Biochemist: A tryptophan sits among the arginines and histidines of this site, on a stretch of helix that runs into a loop. The protein is the FAD assembly factor SdhE from an unclassified Sandarakinorhabdus, and the binder is a nanobody.

The target sequence is MSHDHRLRRLNFRAWHRGTKEADLLIGGFATRYAAGWNDAELRWFEAILDEQDVDVMGWAFGTIAVPPAFQGPLMDDLKKLDYVAVAMR

The starting nanobody is QVQLQESGGGLVQAGGSLRLSCAASGTTLSSYDMGWYRQAPGKQREWVAGILIDGITAYADFVKGRFTISRDNAKNTVFLQMNSLKPEDTAVYYCNRLGSYPGETDGPWGKGTQVTVSS

Computed backbone of the complex, before any changes:
Amino acid sequence: MSHDHRLRRLNFRAWHRGTKEADLLIGGFATRYAAGWNDAELRWFEAILDEQDVDVMGWAFGTIAVPPAFQGPLMDDLKKLDYVAVAMR
Amino acid sequence: QVQLQESGGGLVQAGGSLRLSCAASGTTLSSYDMGWYRQAPGKQREWVAGILIDGITAYADFVKGRFTISRDNAKNTVFLQMNSLKPEDTAVYYCNRLGSYPGETDGPWGKGTQVTVSS
Repeated sequence: MSHDHRLRRLNFRAWHRGTKEADLLIGGFATRYAAGWNDAELRWFEAILDEQDVDVMGWAFGTIAVPPAFQGPLMDDLKKLDYVAVAMR
Repeated sequence: QVQLQESGGGLVQAGGSLRLSCAASGTTLSSYDMGWYRQAPGKQREWVAGILIDGITAYADFVKGRFTISRDNAKNTVFLQMNSLKPEDTAVYYCNRLGSYPGETDGPWGKGTQVTVSS
């Protein structure tokens, strides 16, 4: 799978969660950050996309503890939520 | 010039099923991420379902578990199987190439096909 194909697939998955709130948070995050990600960062986000939206959003809002496997700089960025306001444009 | 033609709509009672088809001319649908959209009277057109080139699918929450998008590349056709239909599903249904965001498309609209669900 080419890098471009991988990015298109993850962007589709991120933006088509099924509710507007999840789309804006998860899709908005991908729009803000994904173009600059290396392979490890892409694998991290693809693993996030496999999780339940309620869990991902709970981690981002700080209402659910983040599993150790997802902790790190990208999770810190997800928690900033500043990309949501831009996605709402 | 790309042209999309939706078919398979009709009048059906709540709980019933319909299968919509989207046929294309002037393009090969297997080369594109495709979606179904709907527009009820007085409402904005909204995304319903999508299918990527690689076969990954996604659905709006209001149709999850009831609708299935698929494609048949040999027939250059995309389908929407609609089960457990509700009066709220009444709308004109359109297919188009998916854009970057839900509700966005990358192509011209066809005439659509009317689905009417009676209670």

Structural biologist: Every structure and outcome here is a computed prediction, unchecked by experiment. Numbering runs sequentially along each chain, with no antibody scheme. Each candidate mutates the running best, initially the starting nanobody, which has no reliable pose on the target.

Biochemist: Would p.Tyr59Phe/p.Tyr101Pro help or hurt the interaction?

Structural biologist: It is predicted to hurt. CDR2 loses a hydroxyl and CDR3 trades a ring for a rigid proline. Neither version docks convincingly, so contacts cannot explain the difference.

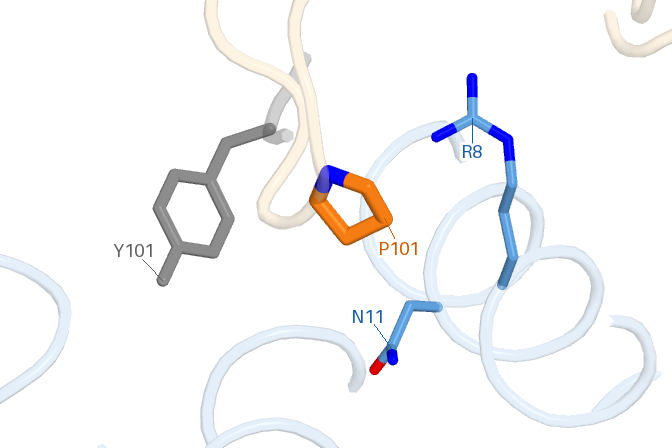
Position 101 in p.Tyr101Pro near target Arg8 and Asn11, with the old binder overlaid on the new pose, the old side chain gray, the new orange and target residues blue. Here and below, any dashes link polar atoms that lie close in one sampled model; the discussion ignores those that don't recur across predictions.

Biochemist: Is binding lower or higher after p.Leu52Asp/p.Pro102Gly?

Structural biologist: Much higher, by prediction, and this becomes the running best. A credible pose appears, with Asp52 in CDR2 against target Phe12 and Gly102 in CDR3 grazing target Trp15. An acid may suit this arginine-rich helix, and glycine may free the loop, but their contributions cannot be separated.

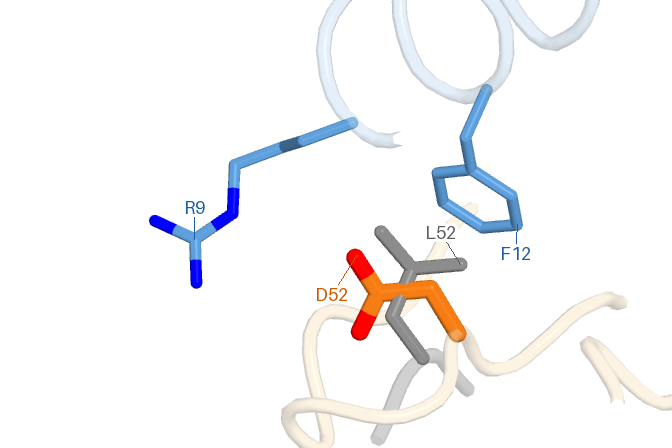
The p.Leu52Asp mutation with target Arg9 and Phe12.

Biochemist: Is p.Tyr101Gly worse at binding than the running best?

Structural biologist: Yes, it is predicted to be worse. Tyr101 rests on target Asn11 and Thr31, whereas glycine only brushes target Trp15 and Asp23. The pose shifts: binder Trp47 and Ile56 find new packing, but binder Asp33 loses its salt bridge to target Arg8 and its contact with Phe12. The ring may be steadying this version's pose.

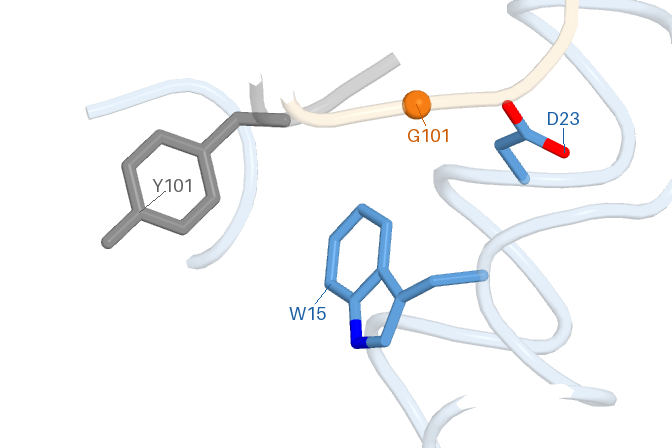
The p.Tyr101Gly mutation with target Trp15 and Asp23, the old binder overlaid on the new pose.

Biochemist: Does p.Gly50Ala/p.Ile56Met reduce affinity?

Structural biologist: No, predicted affinity increases, and both CDR2 mutations carry forward. Glancing contacts become real packing: Ala50 against target Phe12 and His16, and Met56 along target Arg9, Phe12 and Arg13. Binder Trp47 gains target Gly18, while binder Leu98 leaves His16. An added methyl and a longer, flexible chain plausibly fill gaps around the target's aromatic ring.

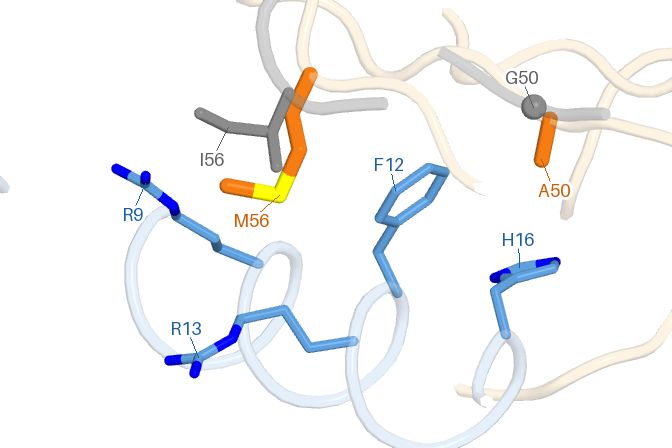
The p.Gly50Ala/p.Ile56Met mutations with target Arg9, Phe12, Arg13 and His16.

Biochemist: Would p.Gly102Trp/p.Gly103Trp help or hurt?

Structural biologist: Hurt, and badly, in the prediction. Where the CDR3 glycines skim the surface, both tryptophans press on target Trp15, and Trp102 also reaches target His16, Lys20 and Asp23. Yet binder Trp47 loses target Gly18. Such bulk may strain the loop or unseat the nanobody, despite the added contact.

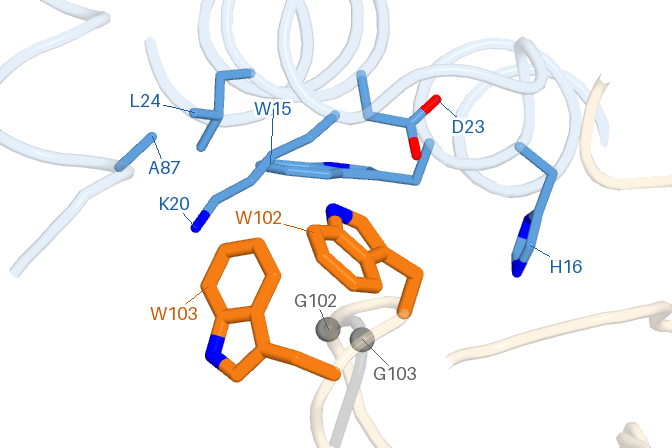
The p.Gly102Trp/p.Gly103Trp mutations with target Trp15, His16, Lys20 and Asp23, the old binder overlaid on the new pose.

Biochemist: Where does binding go after p.Ala58Tyr/p.Tyr59Phe?

Structural biologist: Far lower, as modelled, with no dependable pose left. In the running best, Ala58 of CDR2 nestles against target Phe12 and His16, while Tyr59 just reaches target Gly18. A tyrosine probably cannot fit the alanine's space, though the lost hydroxyl next door may matter too.

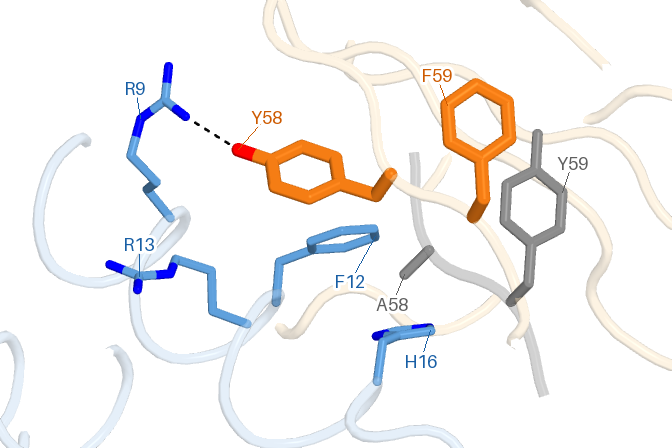
The p.Ala58Tyr/p.Tyr59Phe mutations with target Arg9, Phe12, Arg13 and His16.

Biochemist: Is p.Met56Ile/p.Gly102Ser a worse binder than the running best?

Structural biologist: No, it is predicted to be equivalent, and the running best stays. Ile56 keeps target Arg9 but gives up packing on Phe12 and Arg13, and Ser102 remains peripheral. Meanwhile binder Ser100 gains a hydrogen bond to target Arg8, and binder Tyr101 leans on that arginine. Gains may offset losses.

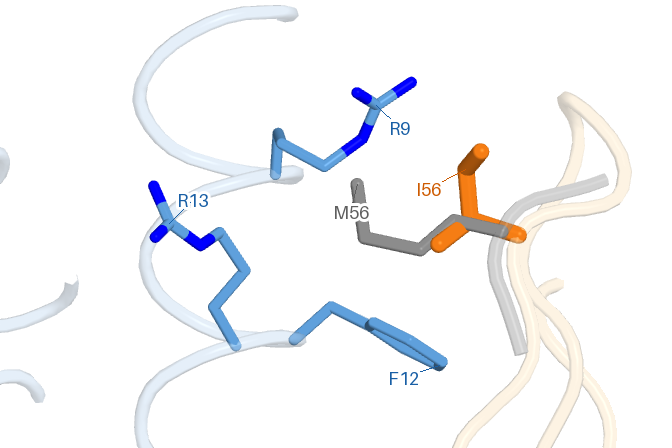
The p.Met56Ile mutation with target Arg9, Phe12 and Arg13.

Biochemist: Does p.Ser100Asn cost any affinity?

Structural biologist: No, computed affinity seems steady, and the serine stays. It lightly touches target Arg8 and Asn11 from CDR3; asparagine grazes only Arg8, which gains a hydrogen bond to the backbone of binder Ser31. Either small polar residue seems acceptable here.

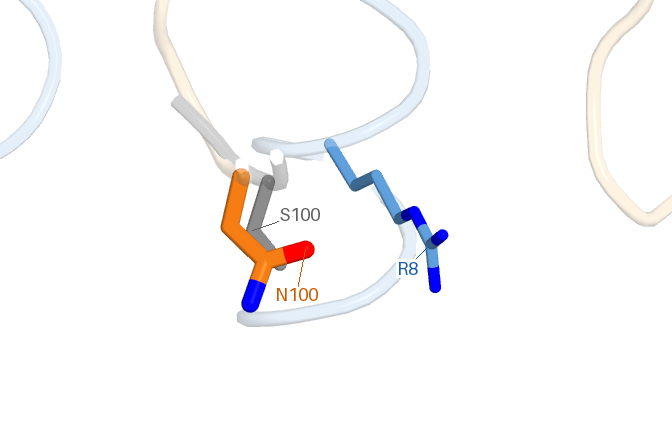
The p.Ser100Asn mutation with target Arg8.

Biochemist: Would p.Asp33Asn/p.Asp54Asn help or hurt?

Structural biologist: It is expected to hurt greatly. Asp33 in CDR1 and Asp54 in CDR2 both form salt bridges with target Arg8, and the neutral amides lose them. Asn33 still lies against target Phe12, but Asn54 also drops the hydrogen bond to target His5. Since the shapes hardly change, charge is the likely cause.

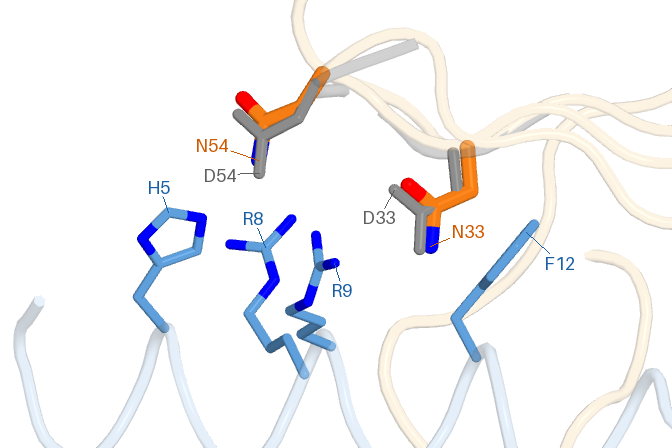
The p.Asp33Asn/p.Asp54Asn mutations with target His5, Arg8, Arg9 and Phe12.

Biochemist: Is binding lower or higher after p.Gly102Ala?

Structural biologist: Lower, by prediction. Alanine keeps glycine's faint contacts with target Trp15 and Thr31 and loses the one with Asn11, which explains little. The loop may prefer glycine's flexibility, although serine is tolerated here alongside p.Met56Ile.

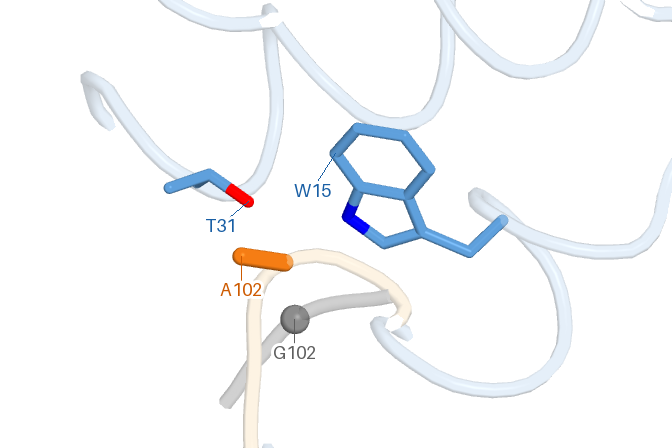
The p.Gly102Ala mutation with target Trp15 and Thr31.

Biochemist: Does p.Asp33Trp/p.Asp54Asn bind worse than the running best?

Structural biologist: Yes, far worse in the prediction, and it no longer docks reliably. The same acids that pair with target Arg8 are removed, and a bulky ring now replaces the aspartate beside target Phe12. Crowding may compound the loss of charge.

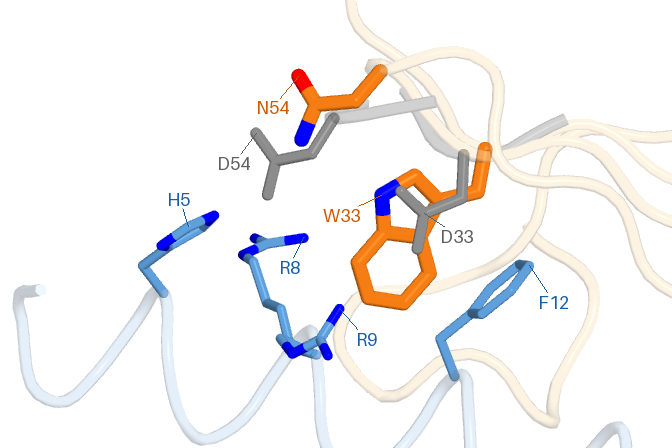
The p.Asp33Trp/p.Asp54Asn mutations with target His5, Arg8, Arg9 and Phe12.

Biochemist: Does p.Tyr101Gly reduce affinity, now that the binder has Ala50 and Met56?

Structural biologist: No, predicted affinity increases, making this the running best. Here Tyr101 only skims target Asp4, Leu7, Asn11 and Thr31, and glycine sits lightly by target Asn11, Trp15 and Thr31. The mutation that hurt earlier now helps, perhaps because a better-packed CDR2 holds the pose and lets CDR3 settle without the ring.

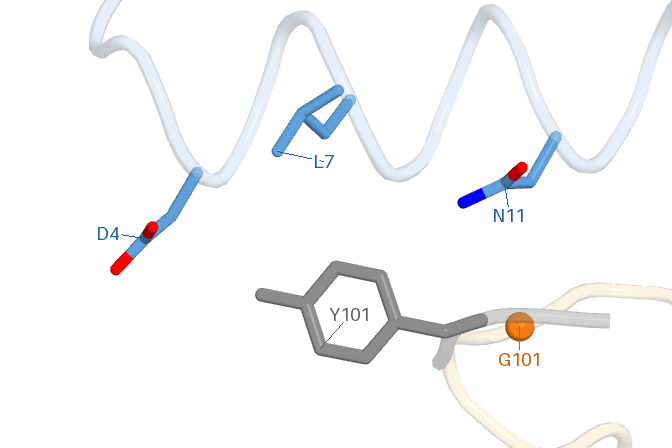
The p.Tyr101Gly mutation with target Asp4, Leu7 and Asn11.

Biochemist: Would p.Gly101Leu/p.Thr105Pro help or hurt?

Structural biologist: Hurt, as modelled. Leu101 makes only glancing contact with target Leu7, Arg8 and Asn11, and position 105 has no lasting contact either way. Binder Asp33 loses its salt bridge to target Arg8, and binder Asp61 leaves target Thr19. A stiffer CDR3 may disturb the wider interface.

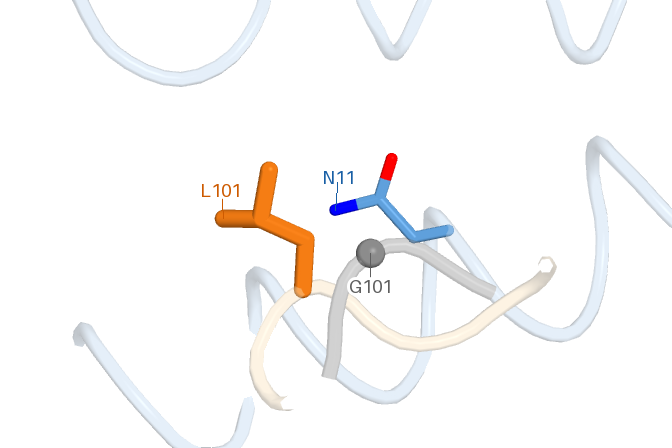
The p.Gly101Leu mutation with target Asn11.

Biochemist: Is binding lower or higher with p.Tyr32Ser/p.Ala58Asp?

Structural biologist: Predicted binding is much lower, and no convincing pose remains. Tyr32 in CDR1 only grazes target Arg8, but Ala58 fits against target Phe12 and His16. Burying a charge there is probably costly, even on a basic target, though the tyrosine's loss may contribute.

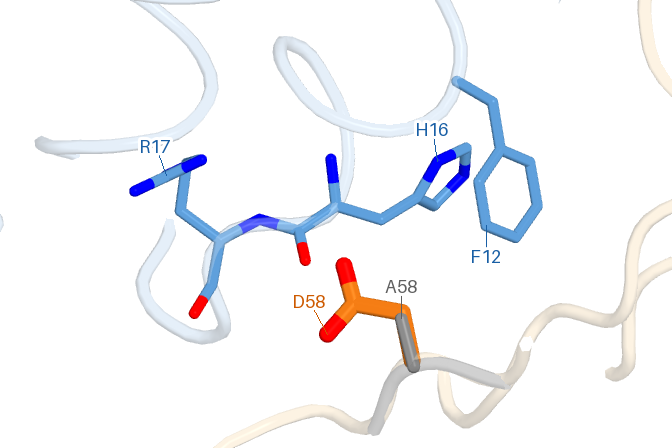
The p.Ala58Asp mutation with target Phe12, His16 and Arg17, the variant overlaid on the earlier pose.

Biochemist: Is p.Ala50Leu/p.Tyr59Leu worse than the running best?

Structural biologist: Yes, predicted binding is far worse, again without a trustworthy pose. Ala50 sits against target Phe12 and His16, and a space that takes a methyl may not take leucine. Replacing Tyr59, at the rim near target Gly18, could also be responsible.

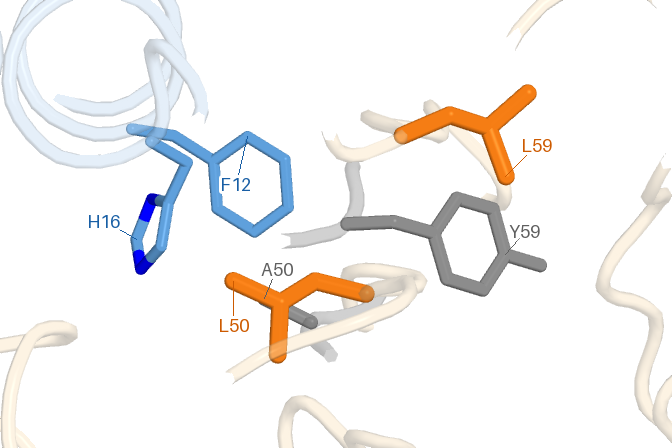
The p.Ala50Leu/p.Tyr59Leu mutations with target Phe12 and His16.

Biochemist: Does p.Tyr32Leu/p.Ile51Leu weaken binding?

Structural biologist: Yes, computed affinity decreases. Leu32 loses the tyrosine's light touch on target Arg8, while position 51 in CDR2 still just meets target Phe12. Binder Trp47 and Ile53 gain contacts, but binder Asp33 comes off Phe12. The original residues may help position the loops.

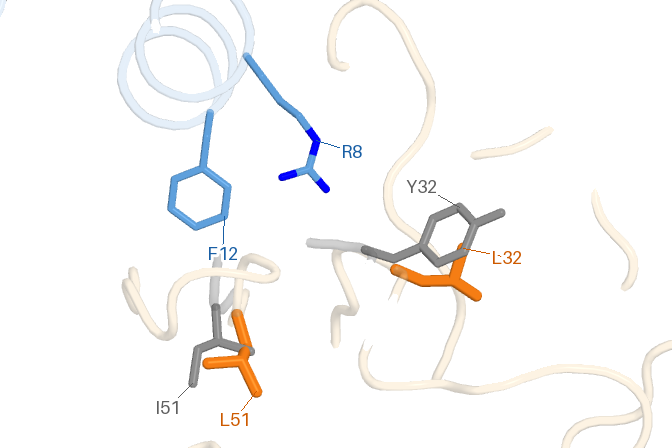
The p.Tyr32Leu/p.Ile51Leu mutations with target Arg8 and Phe12.

Biochemist: Would p.Ser31Asn help or hurt?

Structural biologist: Neither, really, in the prediction, so it is not kept. This CDR1 position goes from brushing target Arg8 to a backbone hydrogen bond with it, and binder Asp52 gains a salt bridge to target Arg9. Those contacts bring no evident net benefit.

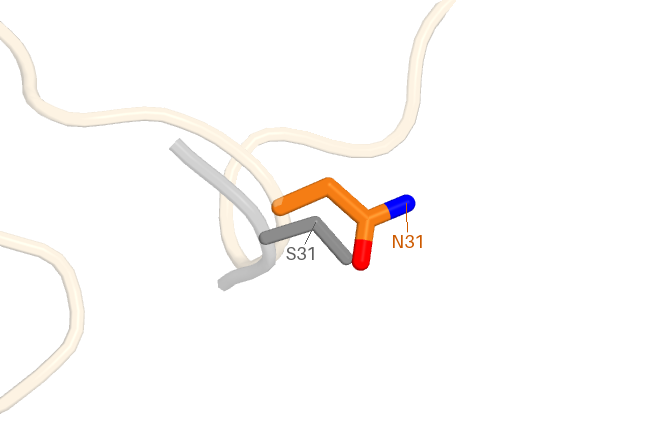
A close-up of the p.Ser31Asn mutation, with no target residue near enough to draw.

Biochemist: Is binding lower or higher after p.Leu98Ile/p.Thr105Val?

Structural biologist: Higher, by prediction, and both carry forward. Leu98 lies against target Phe12, whereas Ile98 lies against target His16, and the backbone of binder Ser100 gains a hydrogen bond to target Asn11. Val105 makes no lasting contact. The pair may reshape CDR3 favorably, but neither can take sole credit.

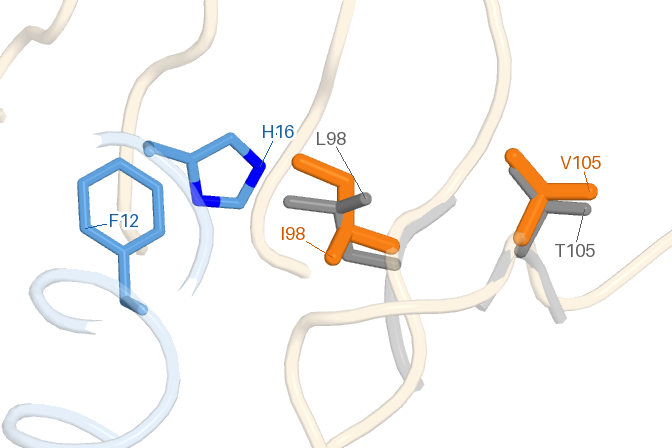
The p.Leu98Ile/p.Thr105Val mutations with target Phe12 and His16.

Biochemist: Which design is best overall?

Structural biologist: That last candidate, with a confident modelled interface and far better predicted binding than the start. It carries p.Gly50Ala/p.Leu52Asp/p.Ile56Met/p.Leu98Ile/p.Tyr101Gly/p.Pro102Gly/p.Thr105Val.

Its sequence is QVQLQESGGGLVQAGGSLRLSCAASGTTLSSYDMGWYRQAPGKQREWVAAIDIDGMTAYADFVKGRFTISRDNAKNTVFLQMNSLKPEDTAVYYCNRIGSGGGEVDGPWGKGTQVTVSS

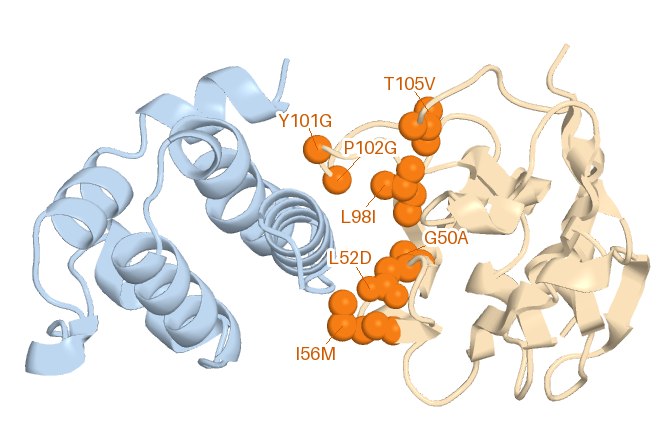
The whole final complex, with the target pale blue, the binder pale orange and side chains that differ from the start as orange spheres.

Biochemist: So what does this target want from a binder?

Structural biologist: The predictions favor close packing around target Phe12 and His16, bordered by acids. Binder Ala50 and Ala58 provide small nonpolar surfaces, Met56 lies along the helix, although isoleucine may serve, and Ile98 and framework Trp47 cover His16. Binder Asp33 pairs with target Arg8, while Asp52 and Asp54 pair with target Arg9 in the final model.

At the edges, binder Asp61 meets the target loop at Gly18 and Thr19, and CDR3 uses its backbone, with Ser100 hydrogen bonding to target Asn11 and Gly101 to target Trp15. Glycine is favored at binder position 102, and at 101 once CDR2 is well packed.

The predictions argue against neutralizing binder Asp33 and Asp54 together, putting bulk at 50, bulk or charge at 58, or tryptophans at 102 and 103. Those warnings come from paired mutations, so the blame on any single position remains an inference.